Side-chain changes in a nanobody designed against UPF0102 protein U27_02786

The target is the bacterial UPF0102 protein U27_02786.

Target sequence: MTQRRIDIGKQGEGLAQEYLRQHDYMIIQKNFRCKAGEIDIIAKDRNVVVFIEVRTQTSNLYGPAYNTVTPSKQKQVKRVALYYISQHNLVNTQFRFDVIGITLNPDTGEHHLDHIQNAF

Starting nanobody, numbered sequentially rather than by an antibody scheme: QWQLVESGGGLVQAGGSLRLSCTASGFPFDIPLTGWYRQTAGNEREWVAFIIDTGTTNYADSVKGRFTISRDNAKNTVYLQMNSLKPEDTAVYYCATLDLAGHRVETYWGQGTPVTVSS

This is the structural model for those sequences.
């Protein structure tokens, strides 16, 4: 992955975090990693734990960014979520899986953000 | 319906060992996460160890290095090998299965097996 793609990904995660804060989400953890995989953002929407995958792109040639979460990635994220829930004794808590898709315009610096709740 | 049956609990001296078993019946053993929880009087159940369907395990810091969780899919059984037991490990140990169902965790609990570690 080139340095520009790494910077774009980090910018997208930063935009997602700012969006979540502006919409009254409490960010619990960023970039959670375990042996089963990783989750980009774990946040709380009132009493609901929200596991969030952030997808960032600079072109819509392959459709909107939120359409890039494959069934295989969904399964991995669900396993990591169960790992997190068990590790933190959250078995009695409600949850959901969201996707935040971000399209950056590298020429203007502008962005478009889509937040798909209950994405999978 | 679903039954989780724990066994292997009892009274043991500090430094000793016990092996807990949790056998599932009445359901296919394709649950994504199975684990052991423990509870002392007046407290909530707390996580001890778990194993996910890929074979990945995790342990609470208080038991890491002393406890080992394993699974035998042919027998629909999950084991907790407890070595170097301490009085602080005294609790009722519960087997549980966890799955994601809609927007909540679907959890099945066993009846519990008491473990007492004497000094």
């Amino acid at each position: 992955m080139t340095q520009r793609r790494i910077d774009i990904g980090k910018q997208g995660e930063g935009l997602a975090q700012e969006y979540l804060r502006q919409h009254d989400y409490m960010i619990i953890q960023k970039n959670f990693r375990c042996k089963a995989g990783e989750i980009d953002i774990i946040a709380k929407d009132r009493n609901v734990v929200v596991f969030i995958e952030v997808r960032t792109q600079t072109s819509n040639l392959y459709g909107p960014a939120y359409n890039t979460v494959t069934p295989s990635k969904q399964k991995q994220v669900k396993r990591v979520a169960l790992y997190y829930i068990s590790q933190h004794n959250l078995v009695n808590t409600q949850f959901r899986f969201d996707v935040i898709g971000i399209t950056l315009n590298p020429d203007t610096g502008e962005h478009h953000l889509d937040h798909i709740q209950n994405a999978f | 319906q679903w039954q989780l049956v724990e066994s292997g609990g009892g009274l043991v001296q500090a430094g000793g060992s016990l092996r807990l078993s949790c056998t599932a019946s009445g359901f296919p053993f394709d649950i994504p996460l199975t684990g052991w929880y423990r509870q002392t009087a007046g407290n909530e159940r707390e996580w001890v160890a778990f194993i996910i369907d890929t074979g990945t395990t995790n342990y609470a810091d208080s038991v890491k290095g002393r406890f080992t969780i394993s699974r035998d899919n042919a027998k629909n059984t999950v084991y907790l090998q407890m070595n170097s037991l301490k009085p602080e490990d005294t609790a009722v140990y519960y087997c549980a299965t966890l799955d994601l169902a809609g927007h909540r965790v679907e959890t099945y609990w066993g009846q519990g097996t008491p473990v007492t570690v004497s000094s």

Every structure and binding effect described here is computed, not measured.

What happens with p.Thr107Tyr, which puts an aromatic ring in the nanobody's CDR3 loop where threonine only grazes the target's Val91?

Prediction: The mutant underperforms in silico, so the starting design remains the template, the best design so far and the basis of each new mutant. The model cannot place the mutant reliably on the target. The ring may be too bulky, but there are no contacts to confirm that.

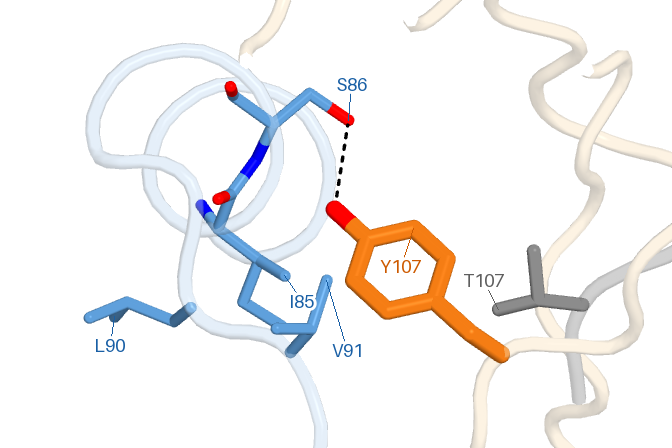
The p.Thr107Tyr change near target Ile85, Ser86, Leu90 and Val91, with the old side chain gray, the new one orange and target residues blue. The close-ups each come from a single predicted structure, whose polar contacts are dashed; the text goes by what most predictions agree on, which may be fewer bonds.

How does p.Asp53Leu fare, given that this CDR2 aspartate forms a salt bridge with target Arg79?

Prediction: Predicted binding is greatly reduced, and the template keeps Asp53. No dependable structure of the complex emerges. Leucine is similar in shape to aspartate but has no charge, so it is probably a poor neighbor for the positive arginine.

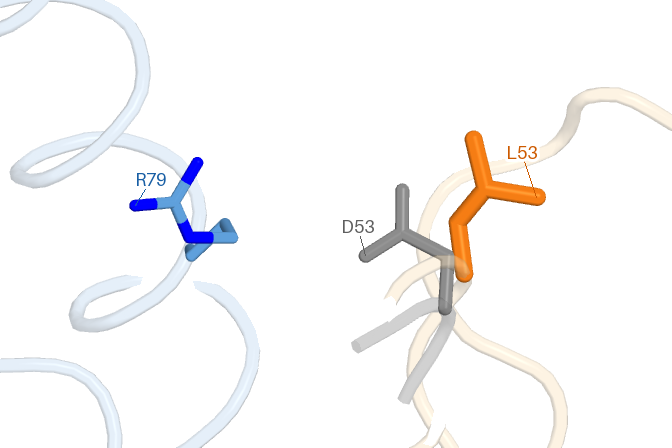
The p.Asp53Leu change beside target Arg79.

What about p.Asp99Ala, which removes a CDR3 carboxylate that lightly brushes target Leu82?

Prediction: The change is computed to be favorable, and Ala99 enters the template. Alanine has the same faint contact with Leu82. Elsewhere, binder Thr56 meets target Tyr83, while binder Leu33 and Tyr37 lose contacts with target Ser86, and binder Trp47 loses its backbone hydrogen bond to target Asn89. These shifts do not explain the gain.

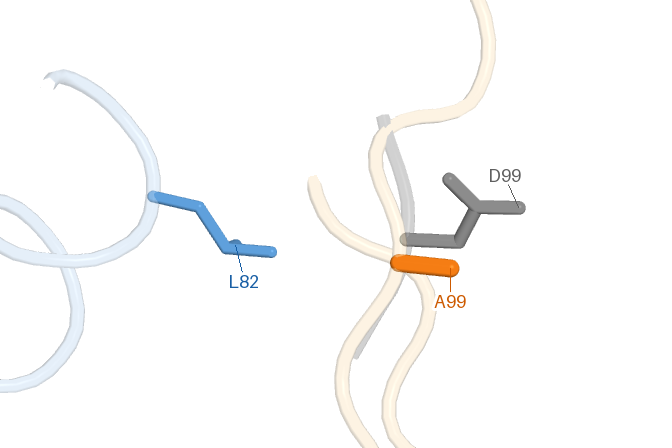
The p.Asp99Ala change beside target Leu82.

What follows when p.Phe50Ser and p.Asn58Gly shrink two CDR2 residues together? Phe50 lies against target Tyr83, Ser86 and Gln87, while Asn58 both touches Tyr83 and hydrogen-bonds to it.

Prediction: This mutant outperforms the template in silico, and both changes are carried forward. Ser50 hydrogen-bonds to target Ser86, and Gly58 hardly reaches Tyr83. Binder Leu33 now rests against target Tyr83 and Ser86, and binder Tyr37 bonds to the Ser86 backbone, although binder Thr56 and Val105 part from target Tyr83 and Val91, respectively. Smaller side chains may let this target helix settle closer, but neither change can be credited alone.

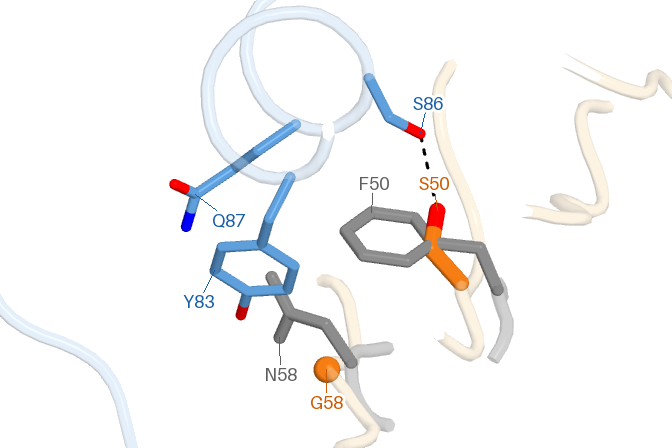
The p.Phe50Ser and p.Asn58Gly changes with target Tyr83, Ser86 and Gln87.

Does the larger ring of p.His103Tyr make a difference? In CDR3, His103 touches target Asn118 and hydrogen-bonds to the backbone of target Phe95 through both its main chain and its side chain.

Prediction: Predicted binding is essentially unchanged, and His103 stays. Tyrosine keeps only the backbone-to-backbone bond with Phe95. Such pairing with a target strand does not require a particular side chain, which may explain the tolerance.

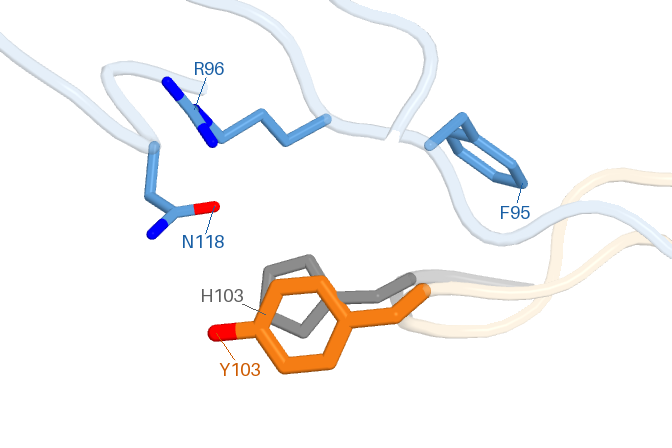
The p.His103Tyr change with target Phe95, Arg96 and Asn118.

What do two conservative CDR2 changes, p.Asp53Glu and p.Thr56Ser, do together? Asp53 is paired with target Arg79, and Thr56 leans on target Lys35.

Prediction: The pair is computed to be about neutral and is not kept. Ser56 still meets Lys35, and binder Ser50 gains contact with target Tyr83. Glu53 loses the salt bridge and only skims Arg79, suggesting that a nearby negative charge may suffice without exact pairing.

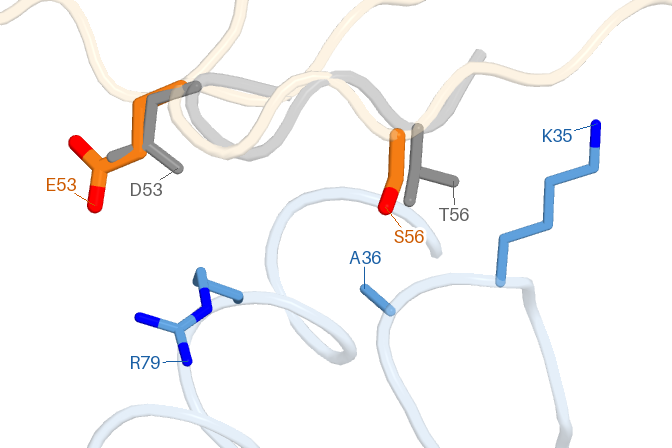
The p.Asp53Glu and p.Thr56Ser changes with target Lys35, Ala36 and Arg79.

How does CDR2 respond to p.Ile52Val with p.Thr57Met? Ile52 sits against target Arg79 and Tyr83, whereas Thr57 has no lasting contact with the target.

Prediction: By the model, the mutant is about as likely to bind as the template, which stands. Valine reaches both of isoleucine's partners, and Met57 just brushes Tyr83. A few contacts appear elsewhere, including a hydrogen bond from binder Thr56 to the backbone of target Ala36. The shorter branched side chain seems to do much the same job.

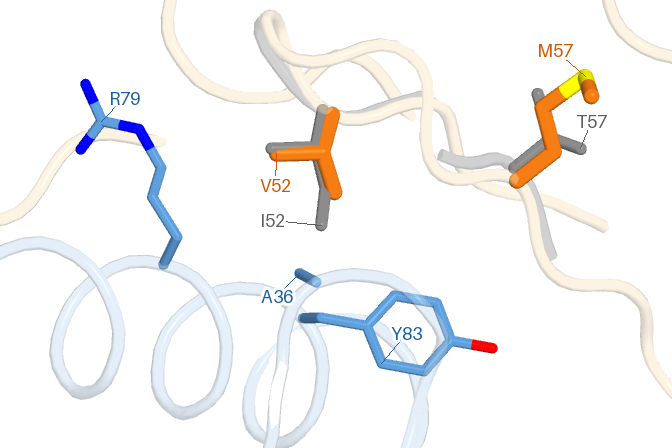
The p.Ile52Val and p.Thr57Met changes with target Ala36, Arg79 and Tyr83.

What if p.Thr54Glu in CDR2 accompanies p.Leu100Tyr in CDR3? Thr54 has no consistent partner in this template, while Leu100 nestles among target Lys78, Leu82 and Phe97.

Prediction: The mutant roughly ties with the template in silico, and neither change is adopted. Glu54 reaches target Arg79. Tyr100 keeps leucine's neighbors and adds hydrogen bonds to the backbones of Lys78 and Leu82, but binder His103 loses its bonds to target Phe95. Gains and losses may cancel.

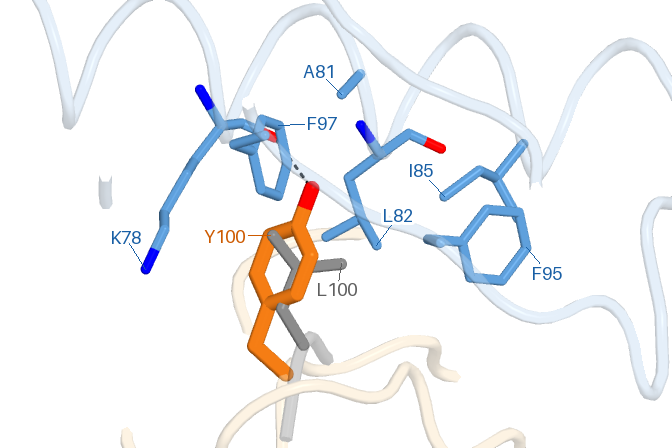
The p.Leu100Tyr change among target Lys78, Leu82, Phe95 and Phe97.

What comes of reversing a CDR3 charge with p.Arg104Glu, where arginine lies along target Gln94?

Prediction: There is no clear shift in predicted binding, so Arg104 remains. Glutamate makes only glancing contact with target Gln94 and Phe95, and binder Val105 regains target Val91. Since Gln94 is uncharged, this spot may have little preference for either sign.

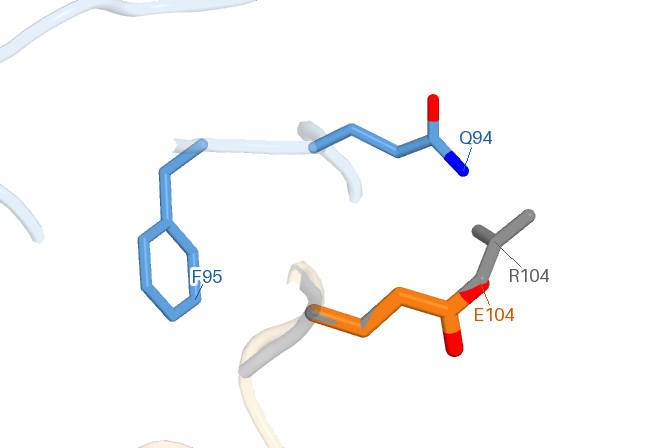
The p.Arg104Glu change beside target Gln94 and Phe95.

How does p.Asp53Glu behave alone, lengthening the acid that forms the salt bridge with target Arg79?

Prediction: The change is computed to be roughly neutral, leaving the template as it is. Glu53 again scarcely meets Arg79, while binder Leu98 picks up target Leu82. Set beside the leucine mutant, this suggests that charge or polarity at binder position 53 matters more than the bridge's precise geometry.

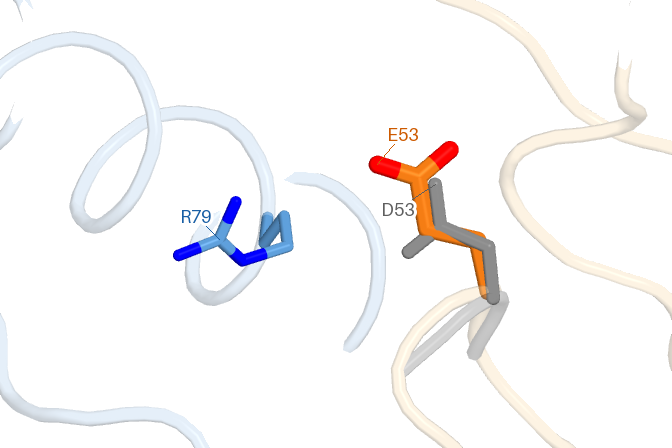
The p.Asp53Glu change beside target Arg79.

What does p.Thr107Gln do, placing a longer polar side chain where threonine now rests on target Val91?

Prediction: Predicted binding is improved, and Gln107 joins the template. It keeps the contact with Val91 and adds hydrogen bonds to that residue's backbone and to target Asn92. Binder Val105 also returns to Val91. Glutamine carries both a hydrogen-bond donor and an acceptor on a flexible arm, and probably reaches polar groups in this target loop that threonine cannot.

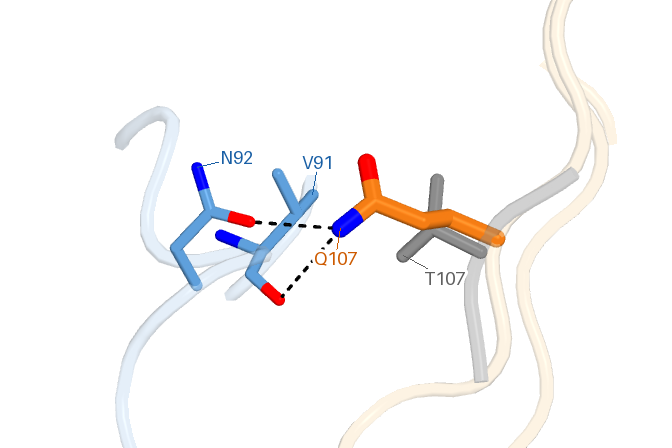
The p.Thr107Gln change with target Val91 and Asn92.

What is the effect of p.Leu100Ala, shortening a side chain that currently touches target Lys78, Leu82, Phe95 and Phe97?

Prediction: The mutant is far less likely to bind, by the model, and Leu100 stays. Alanine retains only a slight touch on Leu82, and binder His103 loses its hydrogen bonds to Phe95. Leucine appears to fill a largely hydrophobic hollow between a target helix and strand, which a lone methyl group would leave mostly empty.

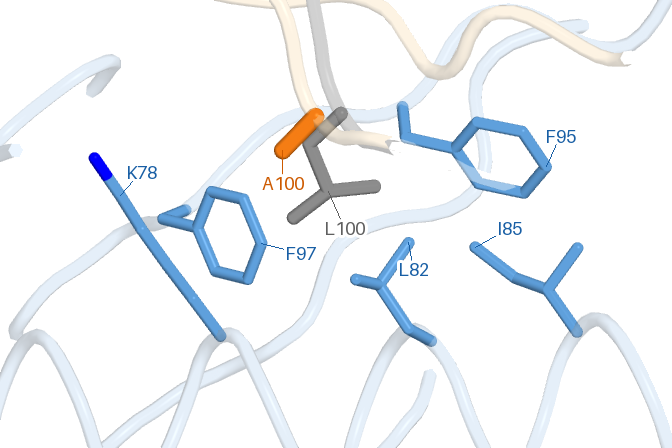
The p.Leu100Ala change among target Lys78, Leu82, Ile85, Phe95 and Phe97.

What happens when p.Ala99Asp restores the original residue at a site where alanine only grazes target Leu82?

Prediction: The mutant performs about level with the template in silico, and Ala99 is retained. Aspartate makes the same marginal contact. Alanine's earlier advantage may therefore depend on the surrounding sequence, and the contacts offer no explanation.

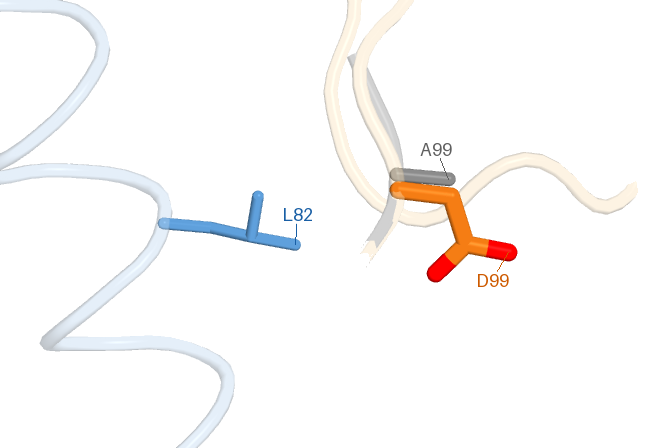
The p.Ala99Asp change beside target Leu82.

How do p.Ser50Phe and p.His103Gly fare together? Ser50 touches target Tyr83 and hydrogen-bonds to target Ser86, while His103 bonds to the backbone of target Phe95.

Prediction: The combination is computed to be strongly unfavorable and is set aside. Phe50 contacts Tyr83 and Ser86 without the hydrogen bond, and Gly103 keeps only the main-chain link. Binder Leu33 also loses Tyr83, and binder Tyr37 its bond to the Ser86 backbone. The ring may hold the helix away, and glycine may loosen CDR3, but their shares of the loss cannot be separated.

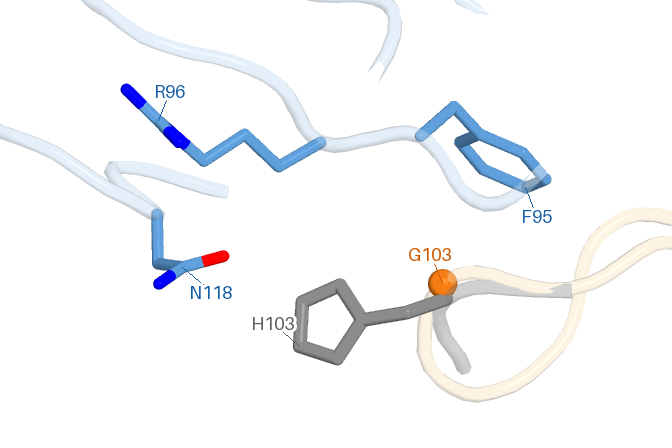
The p.His103Gly change with target Phe95, Arg96 and Asn118.

What does p.Leu100Tyr do by itself, replacing the leucine seated among target Lys78, Leu82, Phe95 and Phe97?

Prediction: Predicted binding is reduced, so the template keeps leucine. Tyrosine again bonds to the Lys78 and Leu82 backbones, but it misses Phe95, and the side chain of binder His103 loses its bond there. Binder Leu98 and Val105 both leave target Val91, suggesting that the ring displaces its neighbors. The earlier tie involved p.Thr54Glu and a different template, either of which might have masked this cost.

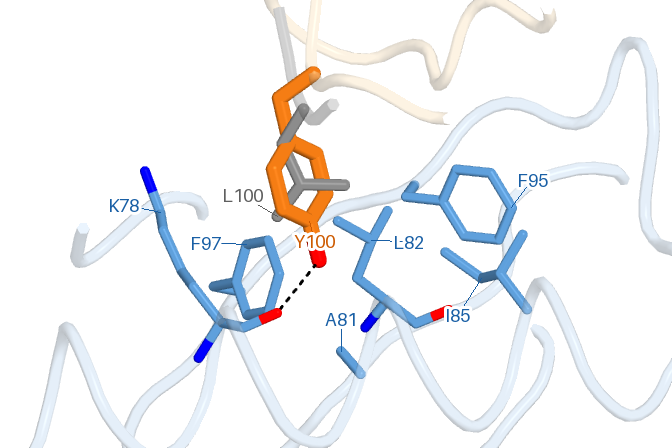
The p.Leu100Tyr change with target Lys78, Leu82, Ile85, Phe95 and Phe97.

What results from pairing p.Val105Tyr with p.Gln107Leu in CDR3? Val105 fits against target Ile85, Val91 and Phe95, and Gln107 hydrogen-bonds to target Val91 and Asn92.

Prediction: This mutant underperforms by a wide margin in silico, and neither change is kept. Tyr105 bonds to target Lys78, touches Phe95 and Phe97, and takes over the backbone pairing with Phe95 from binder His103. Leu107 lies against Ile85 and Val91, but its side chain cannot form hydrogen bonds. A shifted CDR3, the missing polar bonds or both could be responsible.

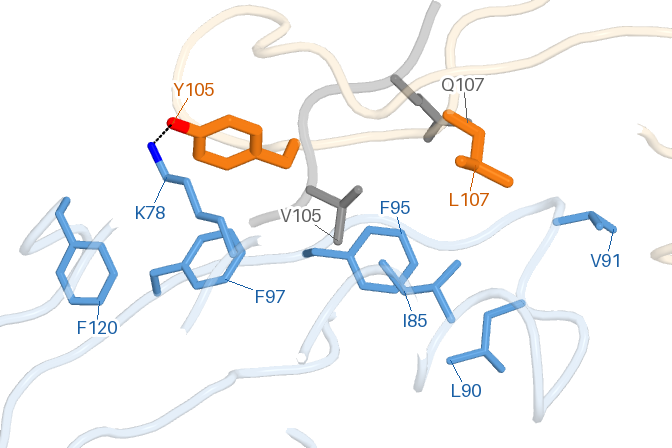
The p.Val105Tyr and p.Gln107Leu changes near target Lys78, Ile85, Val91, Phe95 and Phe97, with the old binder overlaid on the new pose.

Where does p.Pro32Glu in CDR1 lead when combined with p.Thr56Ile in CDR2? Pro32 rests against target Leu82, and Thr56 against target Lys35.

Prediction: Predicted binding stays much the same, and so the template is unaltered. Glu32 has little contact with Leu82, while Ile56 spans target Lys35 and Ala36, and binder Trp47 meets target Tyr83. Both sites may be tolerant, or one change may offset the other.

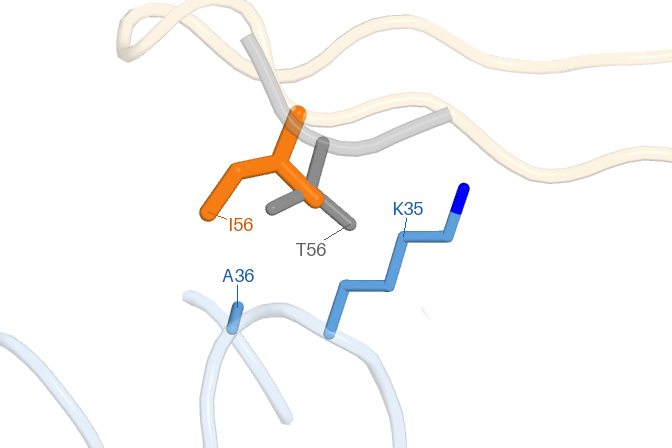
The p.Thr56Ile change beside target Lys35 and Ala36.

What about p.Leu100Val together with p.Gly102Arg? Leu100 contacts target Lys78, Leu82, Phe95 and Phe97, whereas its CDR3 neighbor Gly102 merely skims Phe95.

Prediction: By the model, binding becomes much less likely, and the pair is dropped. Valine reaches only Leu82 and Phe95, Arg102 gains no firm contact, and binder His103 loses its side-chain bond to Phe95. An underfilled hollow would agree with the p.Leu100Ala result, though replacing glycine could also strain the loop.

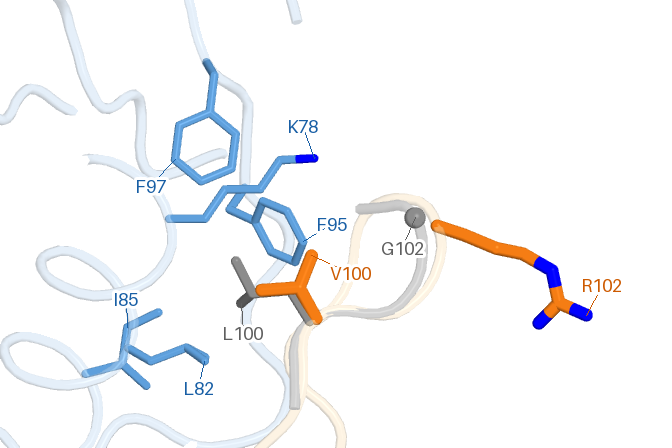
The p.Leu100Val and p.Gly102Arg changes with target Lys78, Leu82, Phe95 and Phe97.

How is p.Leu98Tyr received at a CDR3 position that touches target Leu82, Ser86 and Val91?

Prediction: The change is computed to be unfavorable, and Leu98 remains. Tyrosine lies against target Ile85 and Ser86 and hydrogen-bonds to Asn89, giving up Leu82 and Val91. Binder Gln107 trades its bond to the Val91 backbone for one to Asn89, binder Val105 loses Val91, and binder Tyr37 loses a bond to Ser86. The new polar contacts apparently do not repay the disturbed fit.

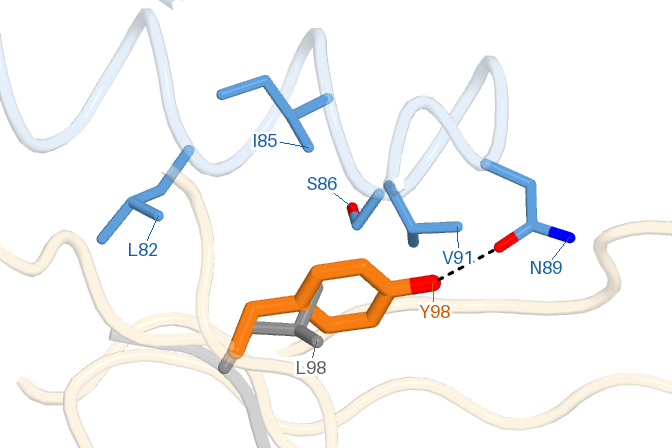
The p.Leu98Tyr change among target Leu82, Ile85, Ser86, Asn89 and Val91.

The best design overall carries p.Phe50Ser, p.Asn58Gly, p.Asp99Ala and p.Thr107Gln. It far outperforms the starting nanobody in silico, and its interface is modelled with confidence.

Final sequence: QWQLVESGGGLVQAGGSLRLSCTASGFPFDIPLTGWYRQTAGNEREWVASIIDTGTTGYADSVKGRFTISRDNAKNTVYLQMNSLKPEDTAVYYCATLALAGHRVEQYWGQGTPVTVSS

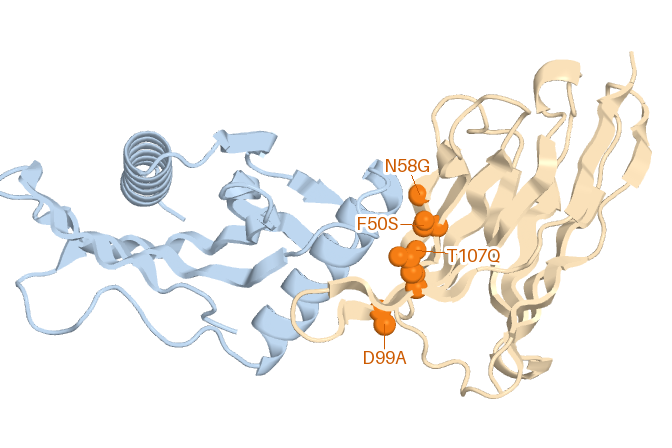
The whole final complex, with the target pale blue, the binder pale orange and the side chains that differ from the start as orange spheres.

For this target, the predictions favor medium-sized aliphatic side chains in CDR3. Binder Leu98, Leu100 and Val105 together cover the hydrophobic surface formed by target Leu82, Ile85, Val91, Phe95 and Phe97. Around that patch, they favor backbone pairing between binder residue 103 and target Phe95, and a flexible amide, binder Gln107, to reach the target's Val91 and Asn92.

Along the target helix, the predictions favor the small binder residues Ser50 and Gly58 as a pair, with binder Leu33 meeting target Tyr83 and Ser86 and binder Tyr37 bonding to Ser86. Binder position 53 does best with an acid near target Arg79, either aspartate or glutamate. The changes tried at binder positions 32, 52, 54, 56, 57 and 104 make little computed difference, though most come in pairs, and the benefit of Ala99 is not consistent.

The changes to avoid in the binder, by these predictions, are shrinking Leu100, putting leucine at 53, and introducing tyrosine alone at 98, 100 or 107. The model also disfavors Phe50 with Gly103, and Tyr105 with Leu107. Added hydrogen bonds seem to help predicted binding most when the existing hydrophobic fit stays intact.